# Editing a nanobody against a RelE/ParE family toxin

The nanobody covered a surface of helices, strands and loops, where acidic side chains lay beside nonpolar patches. That surface belonged to a type II toxin-antitoxin system RelE/ParE family toxin from Actinomycetes. All structures and binding effects described here were computed, and none were measured.

Target sequence: MTERARIHRQWRWWSAPKTGRRIAREEFEALPLHGRAALAEAIHRWTKGQALPHEVKALADSGGLFELRVQVGHDPFRAVFFKDTTVHSVCVLAVYMNQQKLPKADKDLAIRRMRQWKGAGR

Starting nanobody: QVQLVESGGGLVQAGGSLRLSCAVSGRTSNIAKLGWFRQAPGKEREFVAGIIVSSGTTYVADSAKGRFTISRDNAKNSVYLQMDSLKPEDTALYYCAASQRYNLLRSFGPSDFDYWGQGTQVTVSS

Predicted complex (target, then binder):
């Protein structure tokens, strides 16, 4: 078998442009423990290039956003991110889902945060 | 689904105090923030006080600052609004609200909340 190529990515949290606060990290840390723990494991897998099947999906019509997806019992959670560089992945949103699709308002927020990050040269 | 039931409203003289309670039931483990809102006749629903569940951080509207205190009892799944130094302009229907959305945690507009109680009337006489 071909040796799997080493993948090393760094996970970064979106920061508000004016304050530098890691708002996405605060939102992630506010999640219930079971969702936060499952997402943390999925984030770790992503950074090692070992994401599970169906764990990562492109967010349609977003200009480059992806969802990192976990389920804990009946509770779905998402981390929405983009690939800023080949090394850096930037999380713009962490959510608990009580419906099938990411709400339009959350998608729009994620897109806005991605554009703000790219515009600030971060 | 989350249910919210307010209680503790009533008639009180100006300068008096009331403590509103909100019993929270249903799928309560995934609540990101809780808040109190009020609506006087002919006015729009307005924010009064809120609490972020994970941190316990509270916010109080300028009109109520120094007079109203929000608190939460995790064990009882209840949220409270202690209202002191009541004024006639505090007369309104008071609503408890909950959000399961973990983005924009510091945003306390009516559109930021998913679940609402039926309200409890507070009437402050002069």
């Amino acid at each position: 078998m071909t040796e799997r190529a080493r993948i090393h990515r760094q996970w970064r949290w979106w920061s508000a442009p004016k304050t530098g606060r890691r708002i996405a990290r605060e939102e992630f840390e506010a999640l219930p423990l079971h969702g936060r723990a499952a997402l943390a494991e999925a984030i770790h897998r992503w950074t090692k290039g070992q994401a599970l099947p169906h764990e990562v999906k492109a967010l349609a019509d977003s200009g480059g956003l992806f969802e990192l997806r976990v389920q804990v019992g009946h509770d779905p959670f998402r981390a929405v991110f983009f690939k800023d560089t080949t090394v850096h992945s930037v999380c713009v949103l962490a959510v608990y889902m009580n419906q099938q699709k990411l709400p339009k308002a959350d998608k729009d927020l994620a897109i806005r945060r991605m554009r703000q990050w790219k515009g600030a040269g971060r | 689904q989350v249910q919210l039931v307010e209680s503790g409203g009533g008639l009180v003289q100006a300068g008096g105090s009331l403590r509103l309670s909100c019993a929270v039931s249903g799928r309560t483990s995934n609540i990101a923030k809780l808040g109190w809102f009020r609506q006087a006749p002919g006015k729009e629903r307005e924010f009064v006080a809120g609490i972020i569940v994970s941190s316990g951080t509270t916010y109080v509207a300028d009109s109520a600052k120094g007079r109203f205190t929000i608190s939460r009892d995790n064990a009882k799944n209840s949220v409270y609004l202690q209202m002191d130094s009541l004024k006639p302009e505090d007369t309104a229907l008071y609503y408890c609200a909950a959000s399961q959305r973990y983005n924009l945690l510091r945003s306390f507009g009516p559109s930021d909340f998913d679940y609402w109680g039926q309200g409890t009337q507070v009437t402050v006489s002069s």

Residues are numbered sequentially along each chain, without an antibody numbering scheme. Each design was made from, and compared with, the best so far, called the parent.

## L105F

The binder's Leu105, in CDR3, rested against Glu27 on a target helix. With phenylalanine in its place, predicted binding deteriorated sharply relative to the parent. No reliable bound pose emerged, perhaps because a rigid ring could not fit where the branched leucine had.

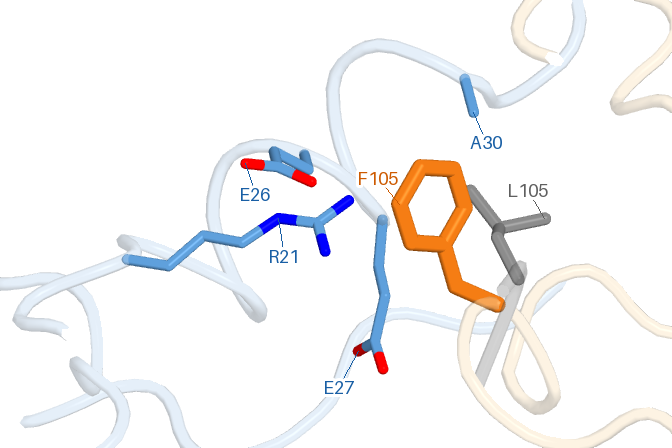
L105F beside target Glu26, Glu27 and Ala30, with the old side chain gray, the new one orange and target residues blue. In every panel, a dashed line is a polar contact in that particular model; the text goes by what most predictions agree on, which may be fewer bonds.

## S54W/L104W

Two tryptophans replaced the binder's Ser54, a CDR2 residue touching target Ala30, and Leu104, a CDR3 residue that lay against target Leu109 and hydrogen-bonded through its backbone to Glu27. The pair greatly reduced predicted binding. The nanobody could not be placed with confidence; either bulky ring might have crowded the interface.

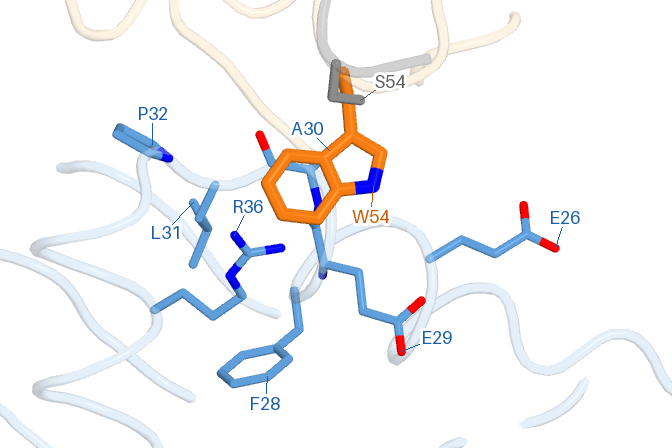
S54W overlaid on the parent's pose, near target Glu29, Ala30 and Leu31.

## L105K

Lysine replaced binder Leu105, bringing a positive charge to its contact with target Glu27. Modelled binding fell steeply versus the parent, and the pose became uncertain. A nearby opposite charge was evidently insufficient. Together with L105F, this suggested that leucine's compact, nonpolar shape mattered.

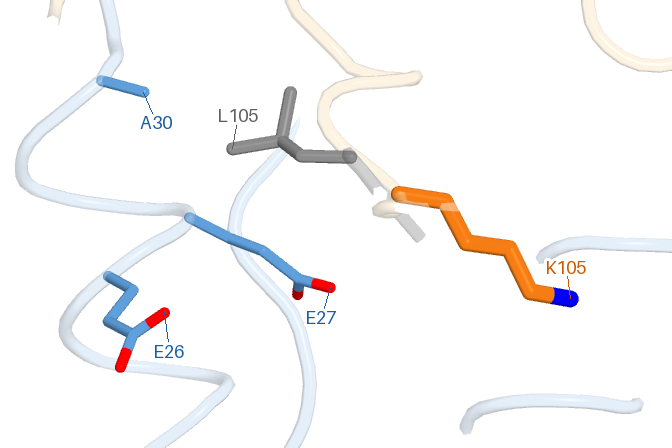
L105K overlaid on the parent's pose, near target Glu26, Glu27 and Ala30.

## N103P/R106G

In CDR3, Asn103 touched target Leu93 and Leu109 and hydrogen-bonded to target Asp106. The binder's Arg106 formed a salt bridge with target Glu26, close to the like-charged Arg21. When they became proline and glycine, respectively, predicted affinity worsened greatly, with no dependable pose. Both polar side chains had gone and backbone flexibility had changed, so the cause could not be isolated.

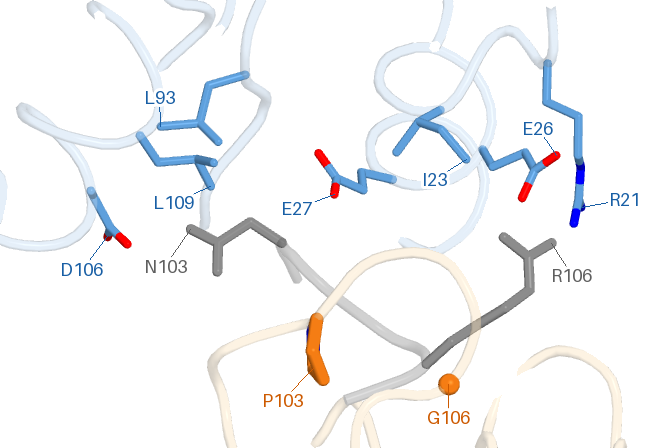
N103P/R106G overlaid on the parent's pose, near target Glu26, Leu93, Asp106 and Leu109.

## R106Y

Tyrosine replaced binder Arg106, the salt-bridge partner of target Glu26. Predicted engagement of the target was comparable to that of the parent, which was retained. The ring lay against target Ile23 and Glu26, and the tyrosine hydrogen-bonded to Glu26. These gains, and relief from repulsion by Arg21, may have offset the lost salt bridge and two contacts that lapsed elsewhere: binder Asn103 with target Leu93, and binder Leu105 with target Glu27.

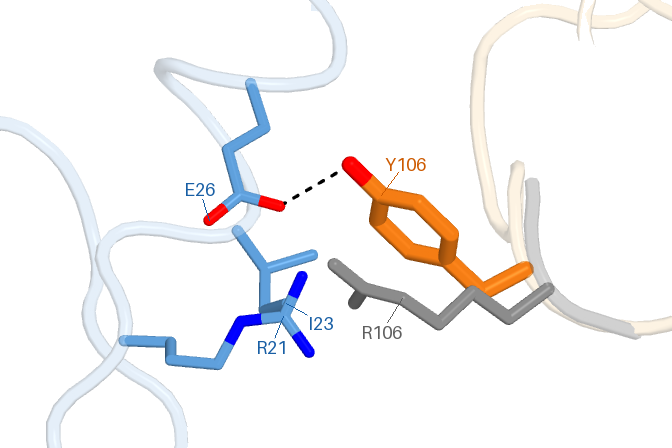
R106Y beside target Arg21, Ile23 and Glu26.

## S29Y/L104I

Ser29 in CDR1, which only grazed target Pro32, became tyrosine, while binder Leu104, against target Leu109 and Glu27, became isoleucine. Relative to the parent, computed binding deteriorated severely. No trustworthy pose remained to show whether the added ring or isoleucine's branching near the backbone was responsible.

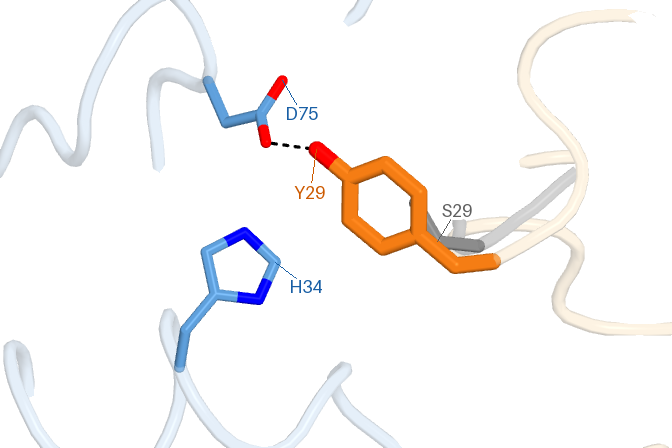
S29Y shown with target His34 and Asp75.

## N30Y

The CDR1 residue Asn30, which hydrogen-bonded to target Asp75 and Tyr96 and leaned on the latter, was changed to tyrosine. This edit boosted predicted binding, and the design became the parent. Tyr30 packed against target Pro32, Asp75 and Tyr96 and hydrogen-bonded to His34 and Asp75. Tyrosine probably suited this mixed patch because it covered more nonpolar surface while still offering a polar group.

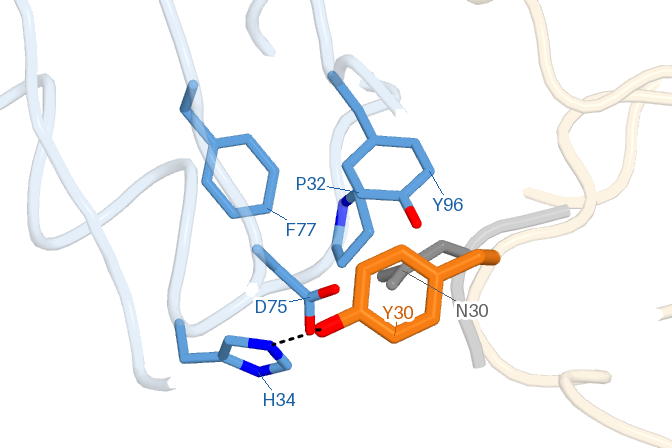
N30Y among target Pro32, His34, Asp75, Phe77 and Tyr96.

## Y102H/L104F

Tyr102 in CDR3 nestled against target Ala30, Leu31, Pro32 and Tyr96. It became histidine, while binder Leu104, beside target Leu109, became phenylalanine. Modelled binding dropped far below the parent's, and no convincing pose was found. The smaller, more polar histidine may have filled its nonpolar site poorly, although the phenylalanine could equally have interfered.

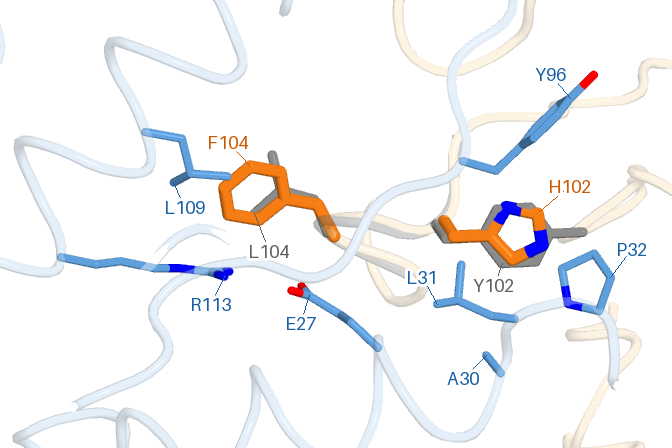
Y102H/L104F overlaid on the parent's pose, near target Ala30, Leu31, Pro32, Tyr96 and Leu109.

## N103P

Proline alone replaced binder Asn103, which in this parent hydrogen-bonded to target Asp106 and touched Leu109. Predicted affinity improved, and the edit was carried forward. Pro103 rested on the target's strand residues Leu93 and Val95. Binder Arg101 gained a salt bridge with target Asp106, while binder Leu105 lost contact with Glu27.

Removing asparagine may have let the loop settle and freed Asp106 for a charged partner. The result also cast suspicion on R106G in the earlier pair, although the parents differed.

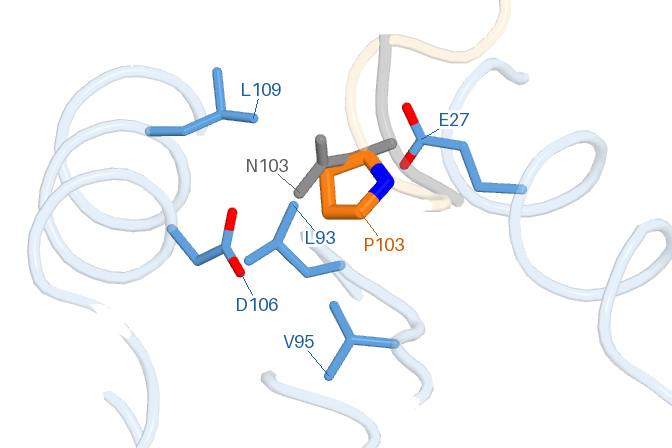
N103P beside target Leu93, Val95, Asp106 and Leu109.

## S29F

Phenylalanine replaced binder Ser29, which had only brushed target Pro32. Modelled engagement was greatly reduced relative to the parent. The ring did lie against target Pro32 and His34, so the contacts did not explain the loss.

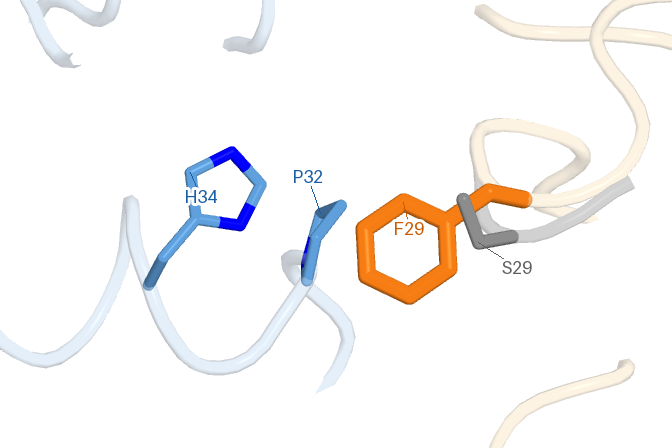
S29F beside target Pro32 and His34.

## L104R

Arginine replaced binder Leu104, which touched target Leu109 and made the backbone hydrogen bond to Glu27. Predicted binding remained about the same, and the parent stood. Arg104 kept both contacts and formed a salt bridge with target Asp106, but binder Arg101 lost its own bridge to that residue. One arginine had apparently substituted for another. New contacts from binder Gln100 to target Asn98 and binder Pro103 to target Asp106 brought no evident net benefit.

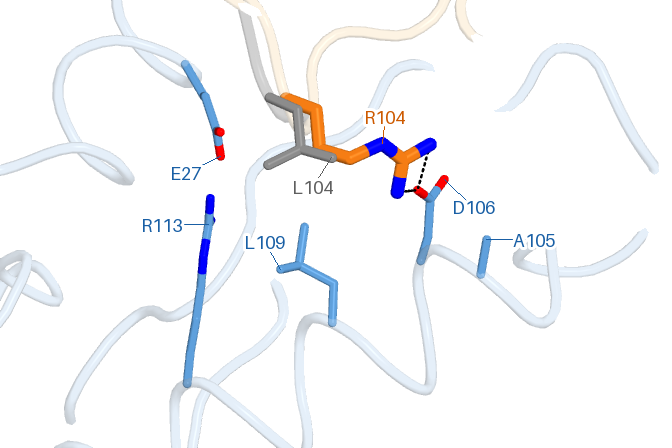
L104R among target Glu27, Ala105, Asp106 and Leu109.

## S29Y

Binder Ser29, at the fringe of target Pro32, became tyrosine, this time alone. The edit cut predicted binding drastically and left no credible pose. Both aromatic replacements had now fared poorly, suggesting that this part of CDR1 needed a small residue, possibly to preserve its shape.

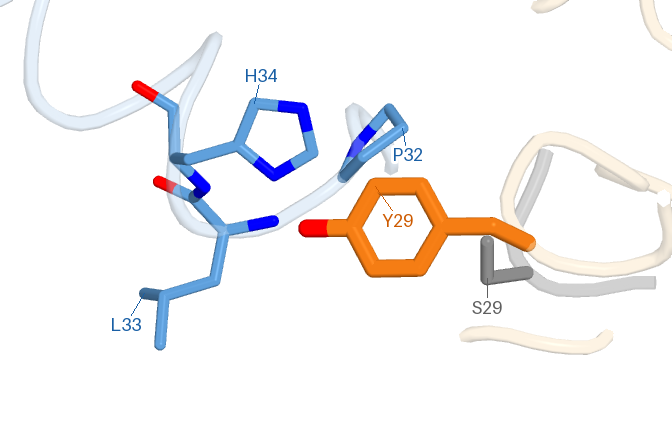
S29Y overlaid on the parent's pose, near target Pro32, Leu33 and His34.

## L104R/R106Y

Two earlier edits were combined, replacing binder Leu104, beside target Leu109 and Glu27, and binder Arg106, paired with target Glu26. Computed binding improved over the parent, and both were kept.

Tyr106 again covered target Ile23 and Glu26 and hydrogen-bonded to Glu26. Arg104 retained leucine's contacts, although it approached the like-charged target Arg112. Binder Leu105 regained Glu27, and binder Pro103 exchanged target Val95 for Asp106. Neither edit had helped alone in its earlier setting, so the gain may have needed both, perhaps because together they moved a positive charge along the loop without changing the total.

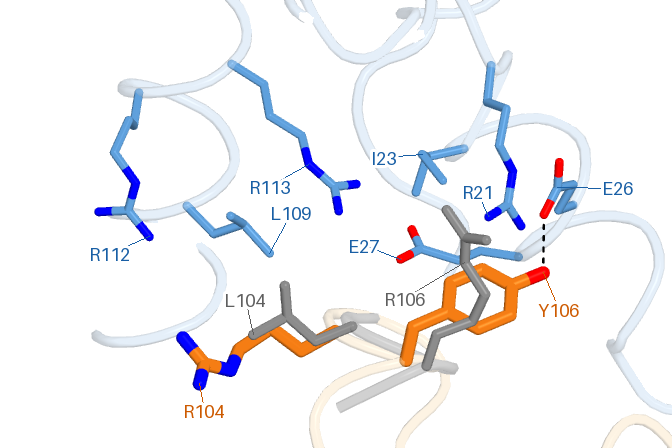
L104R/R106Y near target Ile23, Glu26, Glu27, Leu109 and Arg112.

## D112E

The binder's Asp112, a CDR3 residue with no persistent target contact, was lengthened to glutamate. Predicted affinity was maintained, and the parent was unchanged. Glutamate also made no lasting contact, so this conservative edit probably had little to act on.

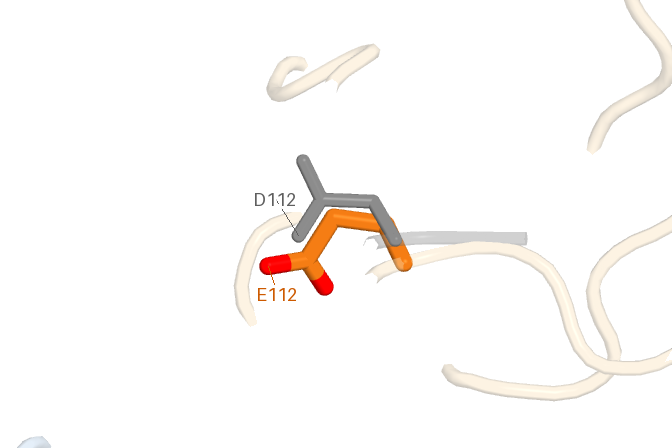
D112E, with no target residue close enough to be drawn.

## P103G

Glycine replaced binder Pro103, which lay against target Leu93 and Asp106. Modelled engagement improved relative to the parent, and the edit was kept. Gly103 only skimmed target Glu27, Leu93, Ala94, Val95, Leu109 and Arg113. Binder Arg101 gained a hydrogen bond to target Asn98, while binder Arg104 lost its contacts with Glu27 and Leu109.

Since proline and glycine each improved on their predecessor, rigidity was an unlikely explanation. Both can favor turns, and reduced bulk may have helped the neighboring residues settle.

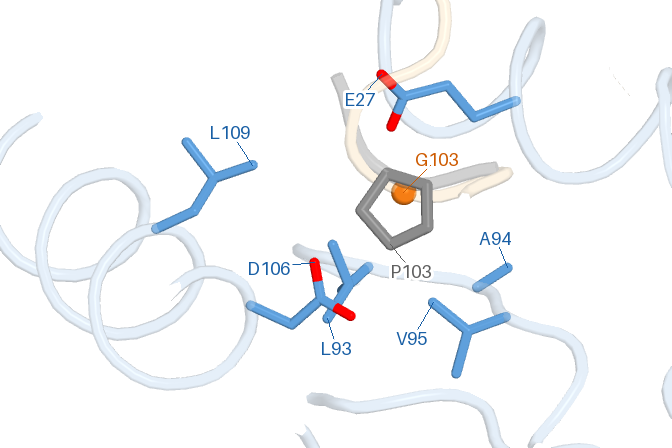
P103G among target Glu27, Leu93, Ala94, Val95 and Leu109.

## The final design

The best design carried N30Y/N103G/L104R/R106Y. It had a confidently modelled interface and far better predicted binding than the starting nanobody.

Final nanobody: QVQLVESGGGLVQAGGSLRLSCAVSGRTSYIAKLGWFRQAPGKEREFVAGIIVSSGTTYVADSAKGRFTISRDNAKNSVYLQMDSLKPEDTALYYCAASQRYGRLYSFGPSDFDYWGQGTQVTVSS

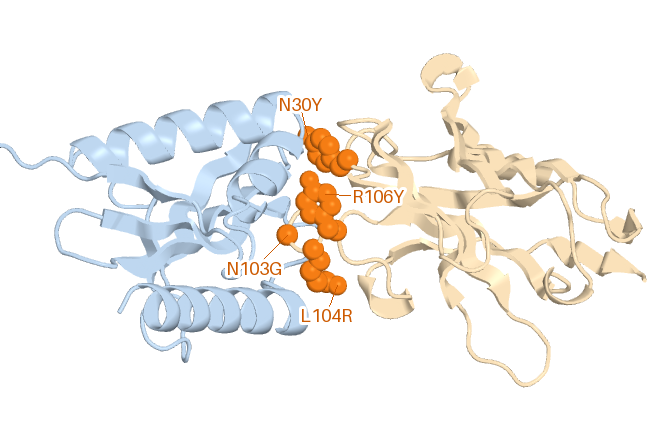
The whole final complex, with the target pale blue, the binder pale orange and side chains that differ from the start as orange spheres.

## What the target wants from a binder

The predictions favored binder tyrosines at three sites: Tyr30 against target Pro32, Asp75, Phe77 and Tyr96; Tyr102 against Ala30, Leu31, Pro32 and Tyr96; and Tyr106 against Ile23 and Glu26. Tyr30 and Tyr106 also hydrogen-bonded to the acids they covered. Tyr106 was favored together with binder Arg104, which in the final model touched target Ala105 and formed a salt bridge with Asp106. Within that loop, glycine did best at position 103 and leucine at 105.

Unedited binder residues completed the modelled interface: Arg27 paired with target Asp75, Gln100 and Arg101 hydrogen-bonded to target Asn98, and Ser54 touched target Ala30.

The predictions disfavored aromatic rings at binder position 29 and phenylalanine or lysine at 105. Tryptophan at 54, histidine at 102, glycine at 106, and tryptophan, phenylalanine or isoleucine at 104 also warranted caution, though each was tested only in a pair.